# Side-chain swaps in a nanobody against a peanut retrotransposon gag domain-containing protein

The target is a retrotransposon gag domain-containing protein from Arachis hypogaea, possibly a single domain of it.

Target sequence: MSVLDIKETKKFVGRFDLLLICLVLQQGSQSVMEYHKEFLYLMDKANIKRSPEVLMERFLFGLREELADKVQHYCYSTMEDLVKLAIDWE

Starting nanobody (VHH), numbered sequentially along the chain: QVQLVESGGGLVQAGGSLRLSCAASGSISRFVAMGWYRQAPGKQREVVATSFDEDIIEYADSVKGRFTISRDNDKNTVDLQMNNLKPEDTADYYCRAIRFRTRRDLEDYWGQGTQVTVSS

The predicted pose of the binder on its target:
Amino acid sequence: MSVLDIKETKKFVGRFDLLLICLVLQQGSQSVMEYHKEFLYLMDKANIKRSPEVLMERFLFGLREELADKVQHYCYSTMEDLVKLAIDWE
Amino acid sequence: QVQLVESGGGLVQAGGSLRLSCAASGSISRFVAMGWYRQAPGKQREVVATSFDEDIIEYADSVKGRFTISRDNDKNTVDLQMNNLKPEDTADYYCRAIRFRTRRDLEDYWGQGTQVTVSS
């Protein structure tokens, strides 16, 4: 079973499916802006309470590999900075 | 490859308790989620409880307050303590474990199941 199979359904049968989708969320074919919007929506919907640092790590982990490889070499302290960097390399 | 082995099922009277255990063999890497599902005759398989990374634990509404999931990272086991069992808890119980193989691929493992029967 692939991450894409879980993500593509987008039907939330319950909170378990929502949490799994959040943990495995990936950019896929989306633009960085679209991925960021979905990321924020799902984290809020799942009421995930984590530090900004943990959320940035998850966001980076789900970026397309070529973008993640470039962005991780920069210093950023906020999600906004991380997203701007990812857009710049897009 | 990972193999999930469940144990602890059986026959118990209503109001009783059972503890299910699931061990993941052949793996040293961490799972992002380990949990329990159940399937009663004629019904679809449903989630019972899942332990996610970062100490997120979720229960089905029907078992909240009665069941407790716990994880042992050293043994790669996940247990389900089932208290105050009811006849409607009768089902085959399946262990499920999920981990990343790569950033983009998940490995999704299921056990063979263990039967729990709760009599009146």
């Amino acid at each position: 079973m692939s991450v894409l199979d879980i993500k593509e359904t987008k039907k939330f049968v319950g909170r378990f499916d929502l949490l799994l989708i959040c943990l495995v969320l990936q950019q896929g074919s989306q633009s960085v802006m679209e991925y960021h919007k979905e990321f924020l929506y799902l984290m809020d919907k799942a009421n995930i309470k984590r530090s900004p640092e943990v959320l940035m790590e998850r966001f980076l982990f789900g970026l397309r590999e070529e973008l993640a490889d470039k962005v991780q070499h920069y210093c950023y302290s906020t999600m906004e900075d991380l997203v701007k960097l990812a857009i710049d390399w897009e | 490859q990972v193999q999930l082995v469940e144990s602890g099922g059986g026959l118990v009277q209503a109001g009783g308790s059972l503890r299910l255990s699931c061990a993941a063999s052949g793996s040293i890497s961490r799972f992002v989620a380990m949990g329990w599902y159940r399937q009663a005759p004629g019904k679809q398989r449903e989630v019972v409880a899942t332990s996610f990374d970062e100490d997120i634990i979720e229960y089905a509404d029907s078992v909240k307050g009665r069941f407790t999931i716990s994880r042992d990272n050293d043994k790669n086991t996940v247990d389900l303590q089932m208290n105050n069992l009811k006849p409607e808890d009768t089902a085959d119980y399946y262990c499920r474990a999920i981990r990343f193989r790569t950033r983009r691929d998940l490995e999704d493992y299921w056990g063979q199941g263990t039967q729990v029967t709760v009599s009146s």

All structures and binding outcomes here are computational predictions, not measurements.

## Candidate 1

T50Y in CDR2, with R96M, R103I and R104L in CDR3, underperforms the starting design in silico. Originally, binder T50 rests on target F16, while binder R103 lies against target F61 and makes a backbone hydrogen bond to Q26. The variant cannot be placed reliably, so the starting design remains the incumbent.

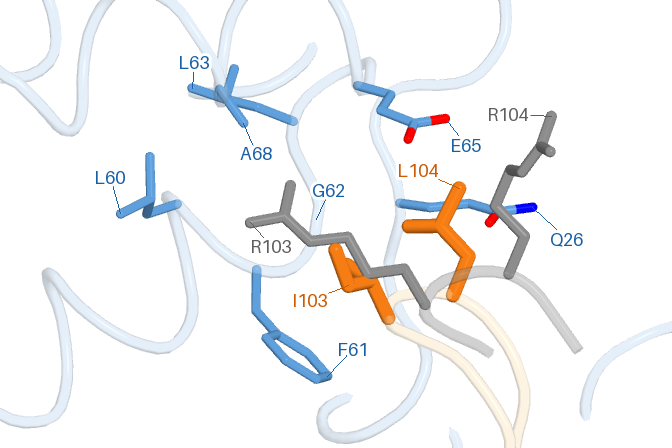
R103I and R104L near target Q26, F61 and E65, with old side chains gray, new ones orange and target residues blue. The close-ups each come from a single predicted structure, whose polar contacts are dashed; the text goes by what most predictions agree on, which may be fewer bonds.

## Candidate 2

Predicted affinity decreases with T50R and E58I in CDR2 plus F100I and L106Y in CDR3. No dependable complex emerges. Binder E58 had paired with target R15, which isoleucine cannot do, and T50R brings a charge to the hydrophobic target F16; either could contribute.

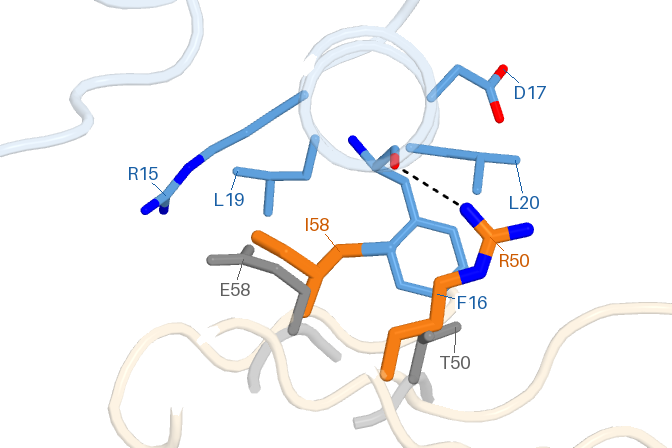
E58I and T50R beside target R15, F16 and L19.

## Candidate 3

A33L in CDR1 and I98M in CDR3 are together predicted to improve binding. Binder L33 grazes target L20 and L23, where alanine had no steady contact, and M98 keeps its predecessor's contact with L20. Binder D53 and D55 gain salt bridges to target R50, although binder F52 leaves L20 and L23 and binder E54 loses its backbone hydrogen bond to R50. The benefit may therefore be partly indirect. This candidate becomes the incumbent.

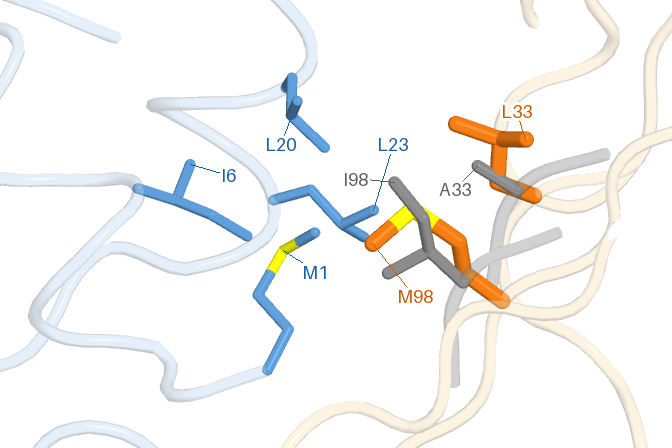
I98M and A33L near target L20 and L23.

## Candidate 4

D53E, E58Q and Y59W in CDR2, with L106F in CDR3, are predicted to weaken binding greatly. In the incumbent, binder D53 pairs with target R50 and R58, and binder E58 with target R15. Lengthening one acid and neutralizing the other could disturb both sites, but the variant's placement is too uncertain to tell.

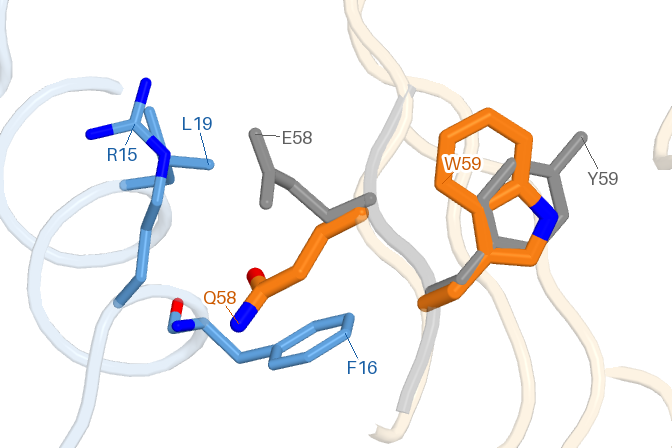
E58Q and Y59W, laid onto the earlier pose, near target R15, F16 and L19.

## Candidate 5

The combination of D53N, F100L, R103T and D108I underperforms badly in silico and yields no trustworthy binding mode. It removes the charge facing target R50 and R58, the ring against target F61, and the arginine that hydrogen-bonds to the backbone of target L60 and F61. These effects cannot be separated.

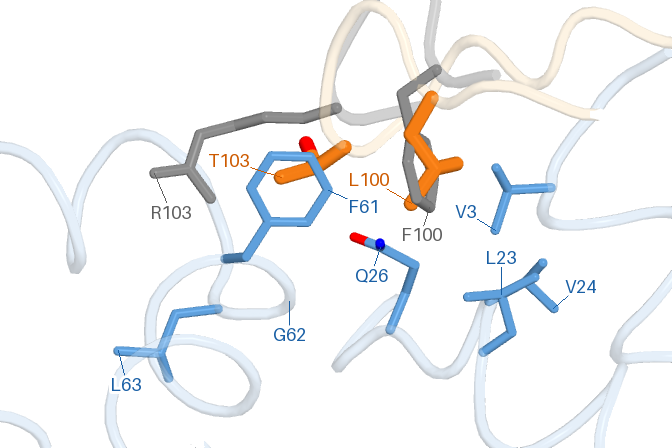
R103T and F100L, laid onto the earlier pose, near target V24, Q26 and F61.

## Candidate 6

With T50V, D53Y, Y59K and L106F, predicted affinity decreases sharply, and the geometry is unresolved. Valine should suit target F16, and phenylalanine keeps a hydrophobic group for target V24. Tyrosine, however, cannot replace the salt bridges of binder D53, making that swap a plausible contributor.

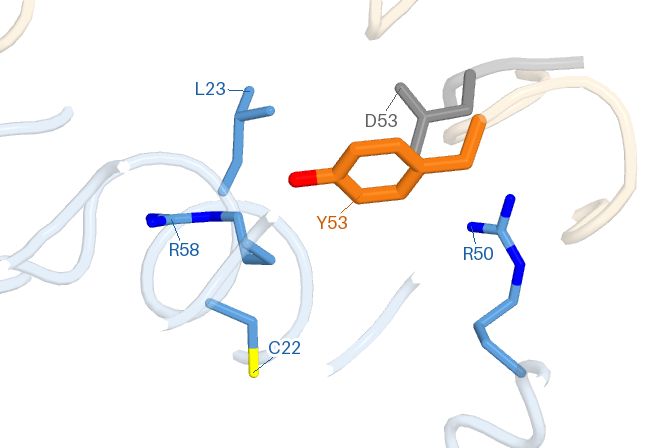
D53Y beside target R50 and R58.

## Candidate 7

F52V in CDR2 and R104M in CDR3 are predicted to diminish binding. Binder F52 had leaned on target L19, whereas the shorter valine finds no steady partner. Binder M104 trades arginine's hydrogen bond to the target L63 backbone for a backbone-to-backbone bond with V3 and contact with Q26. Binder F100 also reaches target L23, but these gains apparently do not cover the losses.

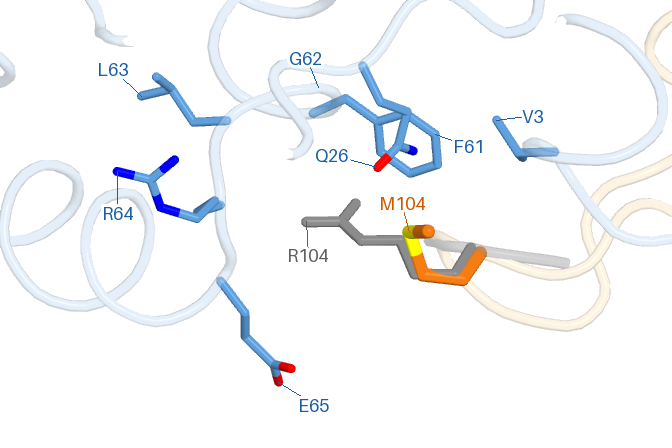
R104M among target V3, Q26 and L63.

## Candidate 8

D55G, Y59D, F100M and D108Y are predicted to impair binding severely. Glycine gives up the salt bridge from binder D55 to target R50, and flexible methionine replaces the ring against target F61. Without a credible model of the complex, neither can be singled out.

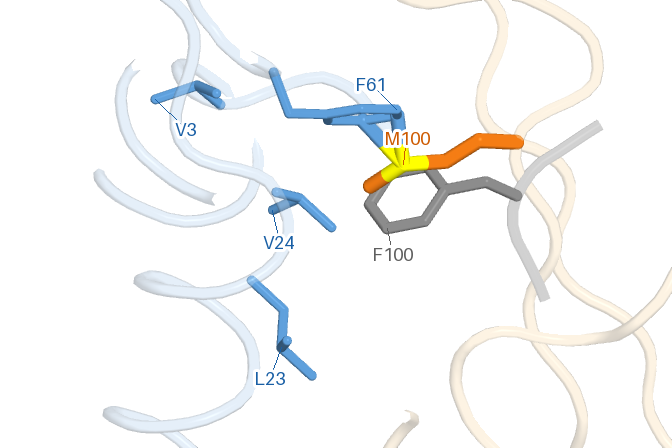
F100M near target L23, V24 and F61.

## Candidate 9

A large decrease in predicted affinity follows F52K, D55E, F100V and R104P, and no reliable arrangement is found. The aromatic side chains facing target L19 and F61 both disappear, one replaced by a charge. Proline also cannot supply arginine's hydrogen bond to the target L63 backbone.

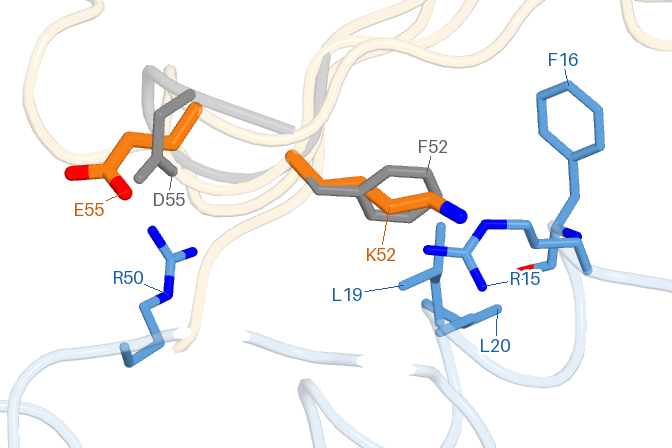
F52K and D55E, laid onto the earlier pose, near target L19 and R50.

## Candidate 10

V32E and L33E in CDR1, with F52D and Y59F in CDR2, underperform by a wide margin in silico. The variant's position is uncertain. Acids now replace hydrophobic side chains facing target L19, L20 and L23, and burying carboxylates against leucines is probably costly.

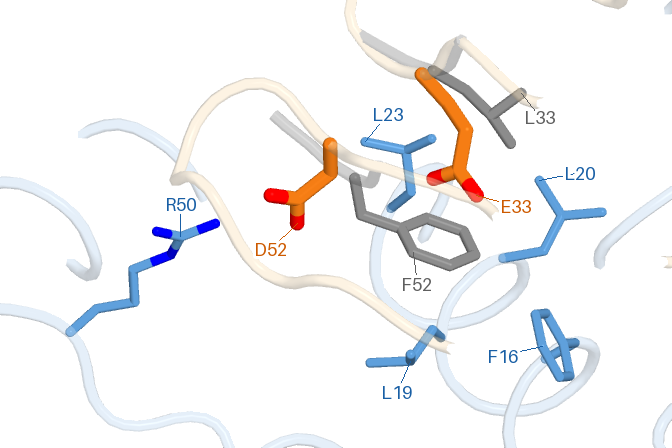
F52D and L33E, laid onto the earlier pose, near target L19, L20 and L23.

## Candidate 11

The CDR1 pair V32P and L33A is predicted to weaken binding substantially, leaving no well-defined complex. Binder V32 had rested on target L23, with L33 brushing L20 and L23. The starting design accommodated alanine at 33, which casts suspicion on the proline, though its effect is not isolated.

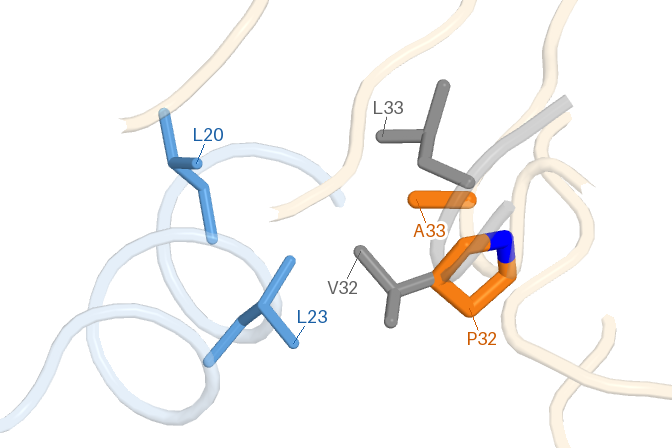
L33A and V32P beside target L20 and L23.

## Candidate 12

For D53E with R103I, predicted affinity decreases steeply, and the docking is unreliable. Glutamate retains the charge facing target R50 and R58 but extends its reach. Isoleucine cannot donate arginine's side-chain hydrogen bonds to the target L60 and F61 backbone. Either mismatch might be responsible.

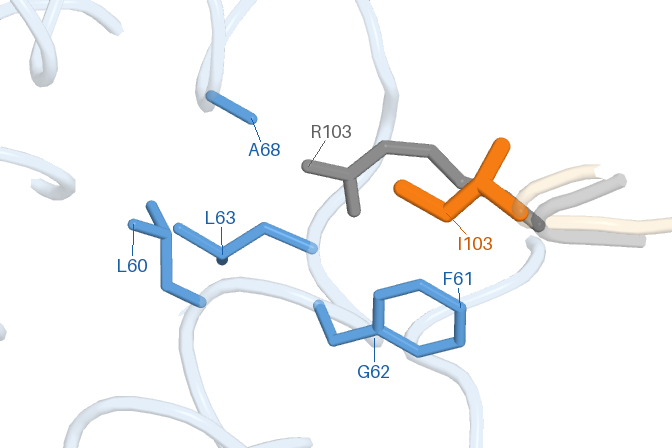
R103I, laid onto the earlier pose, near target L60 and F61.

## Candidate 13

L106R and D108F in CDR3 are predicted to impair binding. Binder R106 still contacts target V24, and F108 reaches target L20, where aspartate had no steady partner. Binder F52 also regains L20, while M98 moves from L20 to L23. The contacts do not readily explain the decline, though a charge beside V24 may be unfavorable.

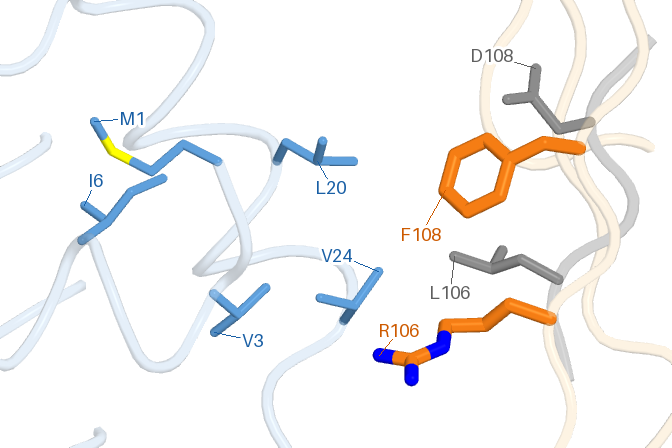
L106R and D108F near target L20 and V24.

## Candidate 14

T50I in CDR2, with F100Y, T102G and E107D in CDR3, is predicted to boost binding greatly. Binder I50 keeps the contact with target F16 using a more hydrophobic side chain. Binder Y100 retains target F61, adds contact with L23 and R58, and hydrogen-bonds to the L23 backbone, a plausible use for its new hydroxyl. Binder positions 102 and 107 have no steady contact before or after.

Elsewhere, binder F52 gains target L23 and I48, and M98 moves from target L20 to L23. Binder D55 loses its salt bridge to target R50, and binder E58 leaves target L19. Closer packing around L23 may explain the gain, but no single swap can be credited. All four carry forward in the new incumbent.

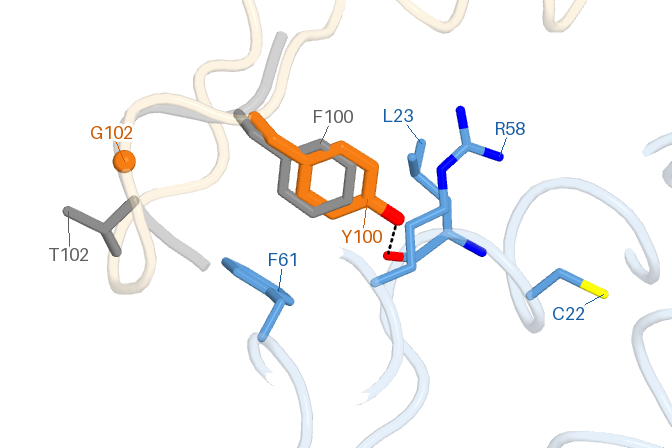
F100Y and T102G, with the old binder laid onto the new pose, near target L23, R58 and F61.

## Candidate 15

V32Q and D55S are predicted to diminish binding strongly. Binder Q32 still touches target L23, S55 loses only a faint contact with target K49, and Y100 gains a hydrogen bond to target R58. These changes hardly account for so large a drop; a polar amide may simply suit L23 less well than valine.

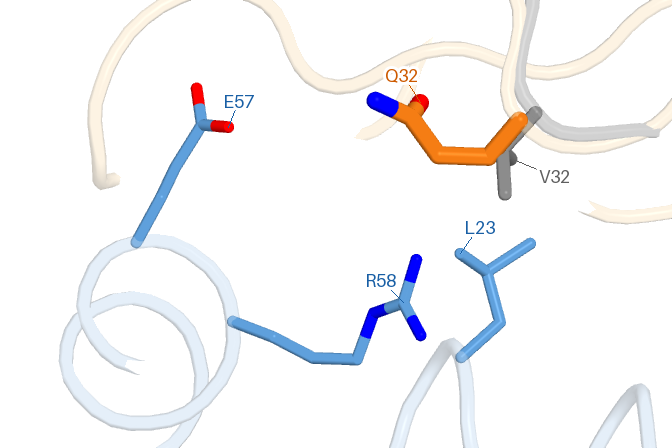
V32Q near target L23, E57 and R58.

## Candidate 16

I50V, Y100K, R104S and L106F underperform the incumbent heavily in silico. The binder shifts, although V50 still meets target F16. Binder K100 keeps only target F61, losing tyrosine's hydrogen bond and its packing on L23 and R58. Binder S104 exchanges salt bridges with target E65 and D69 for a backbone hydrogen bond to Q26. Binder F106 and M98 both leave target L23, for F61 and L20 respectively. Uncovering L23 and losing the charge pairs probably both matter.

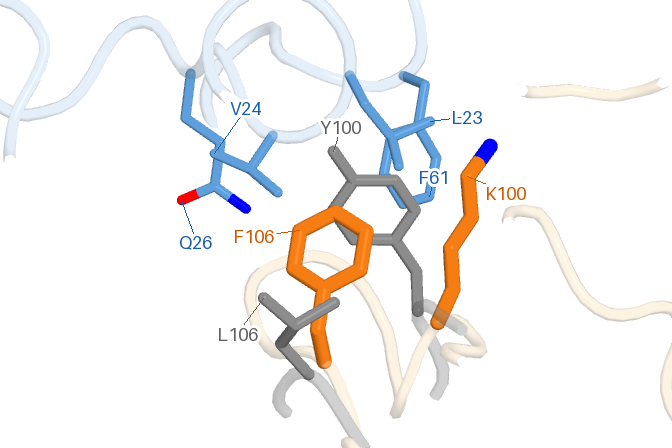
L106F and Y100K, with the old binder laid onto the new pose, near target L23, V24 and F61.

## Candidate 17

Predicted affinity decreases markedly with V32N, Y59W, R103P and D105I, and no convincing complex forms. In the incumbent, binder R103 lies along target L60 and A68, pairs with D69 and hydrogen-bonds to Q72. Proline cannot reproduce that reach or polarity, and asparagine places a polar group by target L23.

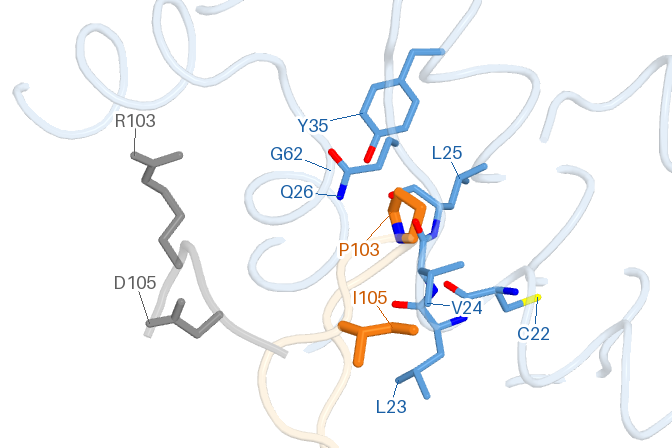
R103P and D105I, laid onto the earlier pose, near target L23, V24 and Q26.

## Candidate 18

The CDR2 swaps D53Q and Y59I are predicted to weaken binding considerably, with the binding mode left uncertain. Binder Y59 only skims target F16, so losing the salt bridges from D53 to target R50 and R58 seems the likelier cause. Still, every candidate altering Y59 also fares much worse, and neither position is tested alone.

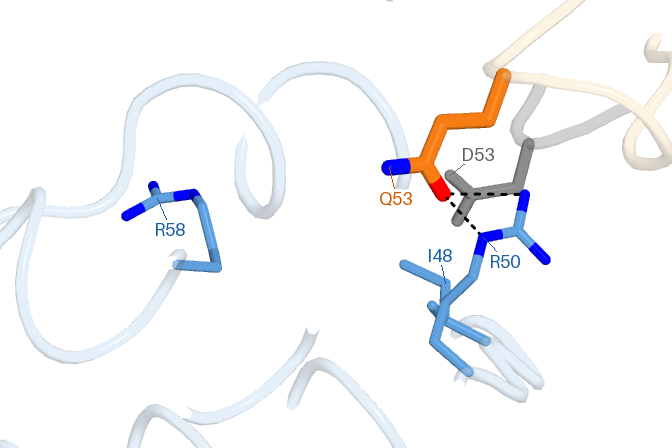
D53Q near target I48, R50 and R58.

## Final design and target preferences

Candidate 14 is the best design overall. It carries A33L, T50I, I98M, F100Y, T102G and E107D, has a confidently modelled interface, and far outperforms the starting design in silico.

Final sequence: QVQLVESGGGLVQAGGSLRLSCAASGSISRFVLMGWYRQAPGKQREVVAISFDEDIIEYADSVKGRFTISRDNDKNTVDLQMNNLKPEDTADYYCRAMRYRGRRDLDDYWGQGTQVTVSS

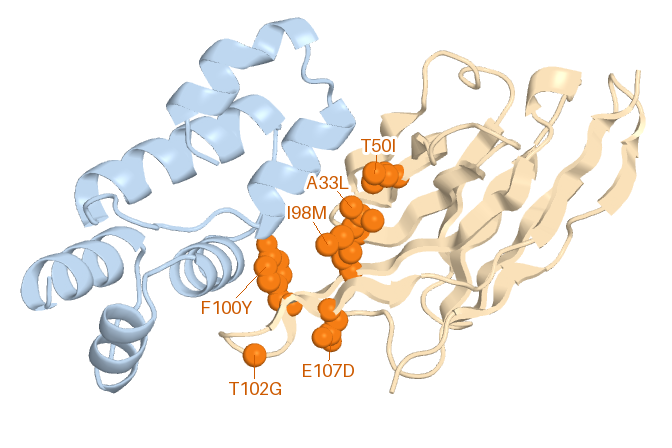
The final complex, with the target pale blue, the binder pale orange and side chains differing from the start as orange spheres.

The predictions favor hydrophobic coverage of the target's helical F16, L19, L23 and V24. Target L23 is central, contacted by binder V32, L33, F52, M98, Y100 and L106. Binder I50 and framework V47 cover F16, while F52 and I56 span target L19 and I48. At binder position 100, the preferred design has a tyrosine, whose ring meets target F61 and which also hydrogen-bonds to the L23 backbone.

Around this core, the models favor complementary charges: binder D53 for target R50 and R58, binder E58 for target R15, and binder R103 and R104 for the target's acidic E65 and D69 patch.

They disfavor designs that put polar or charged residues at binder positions 32, 33, 52 or 106, remove the ring at 52 or 100, or replace those charged partners, even with glutamate at 53. Because every candidate combines swaps, these preferences for individual positions remain inferences.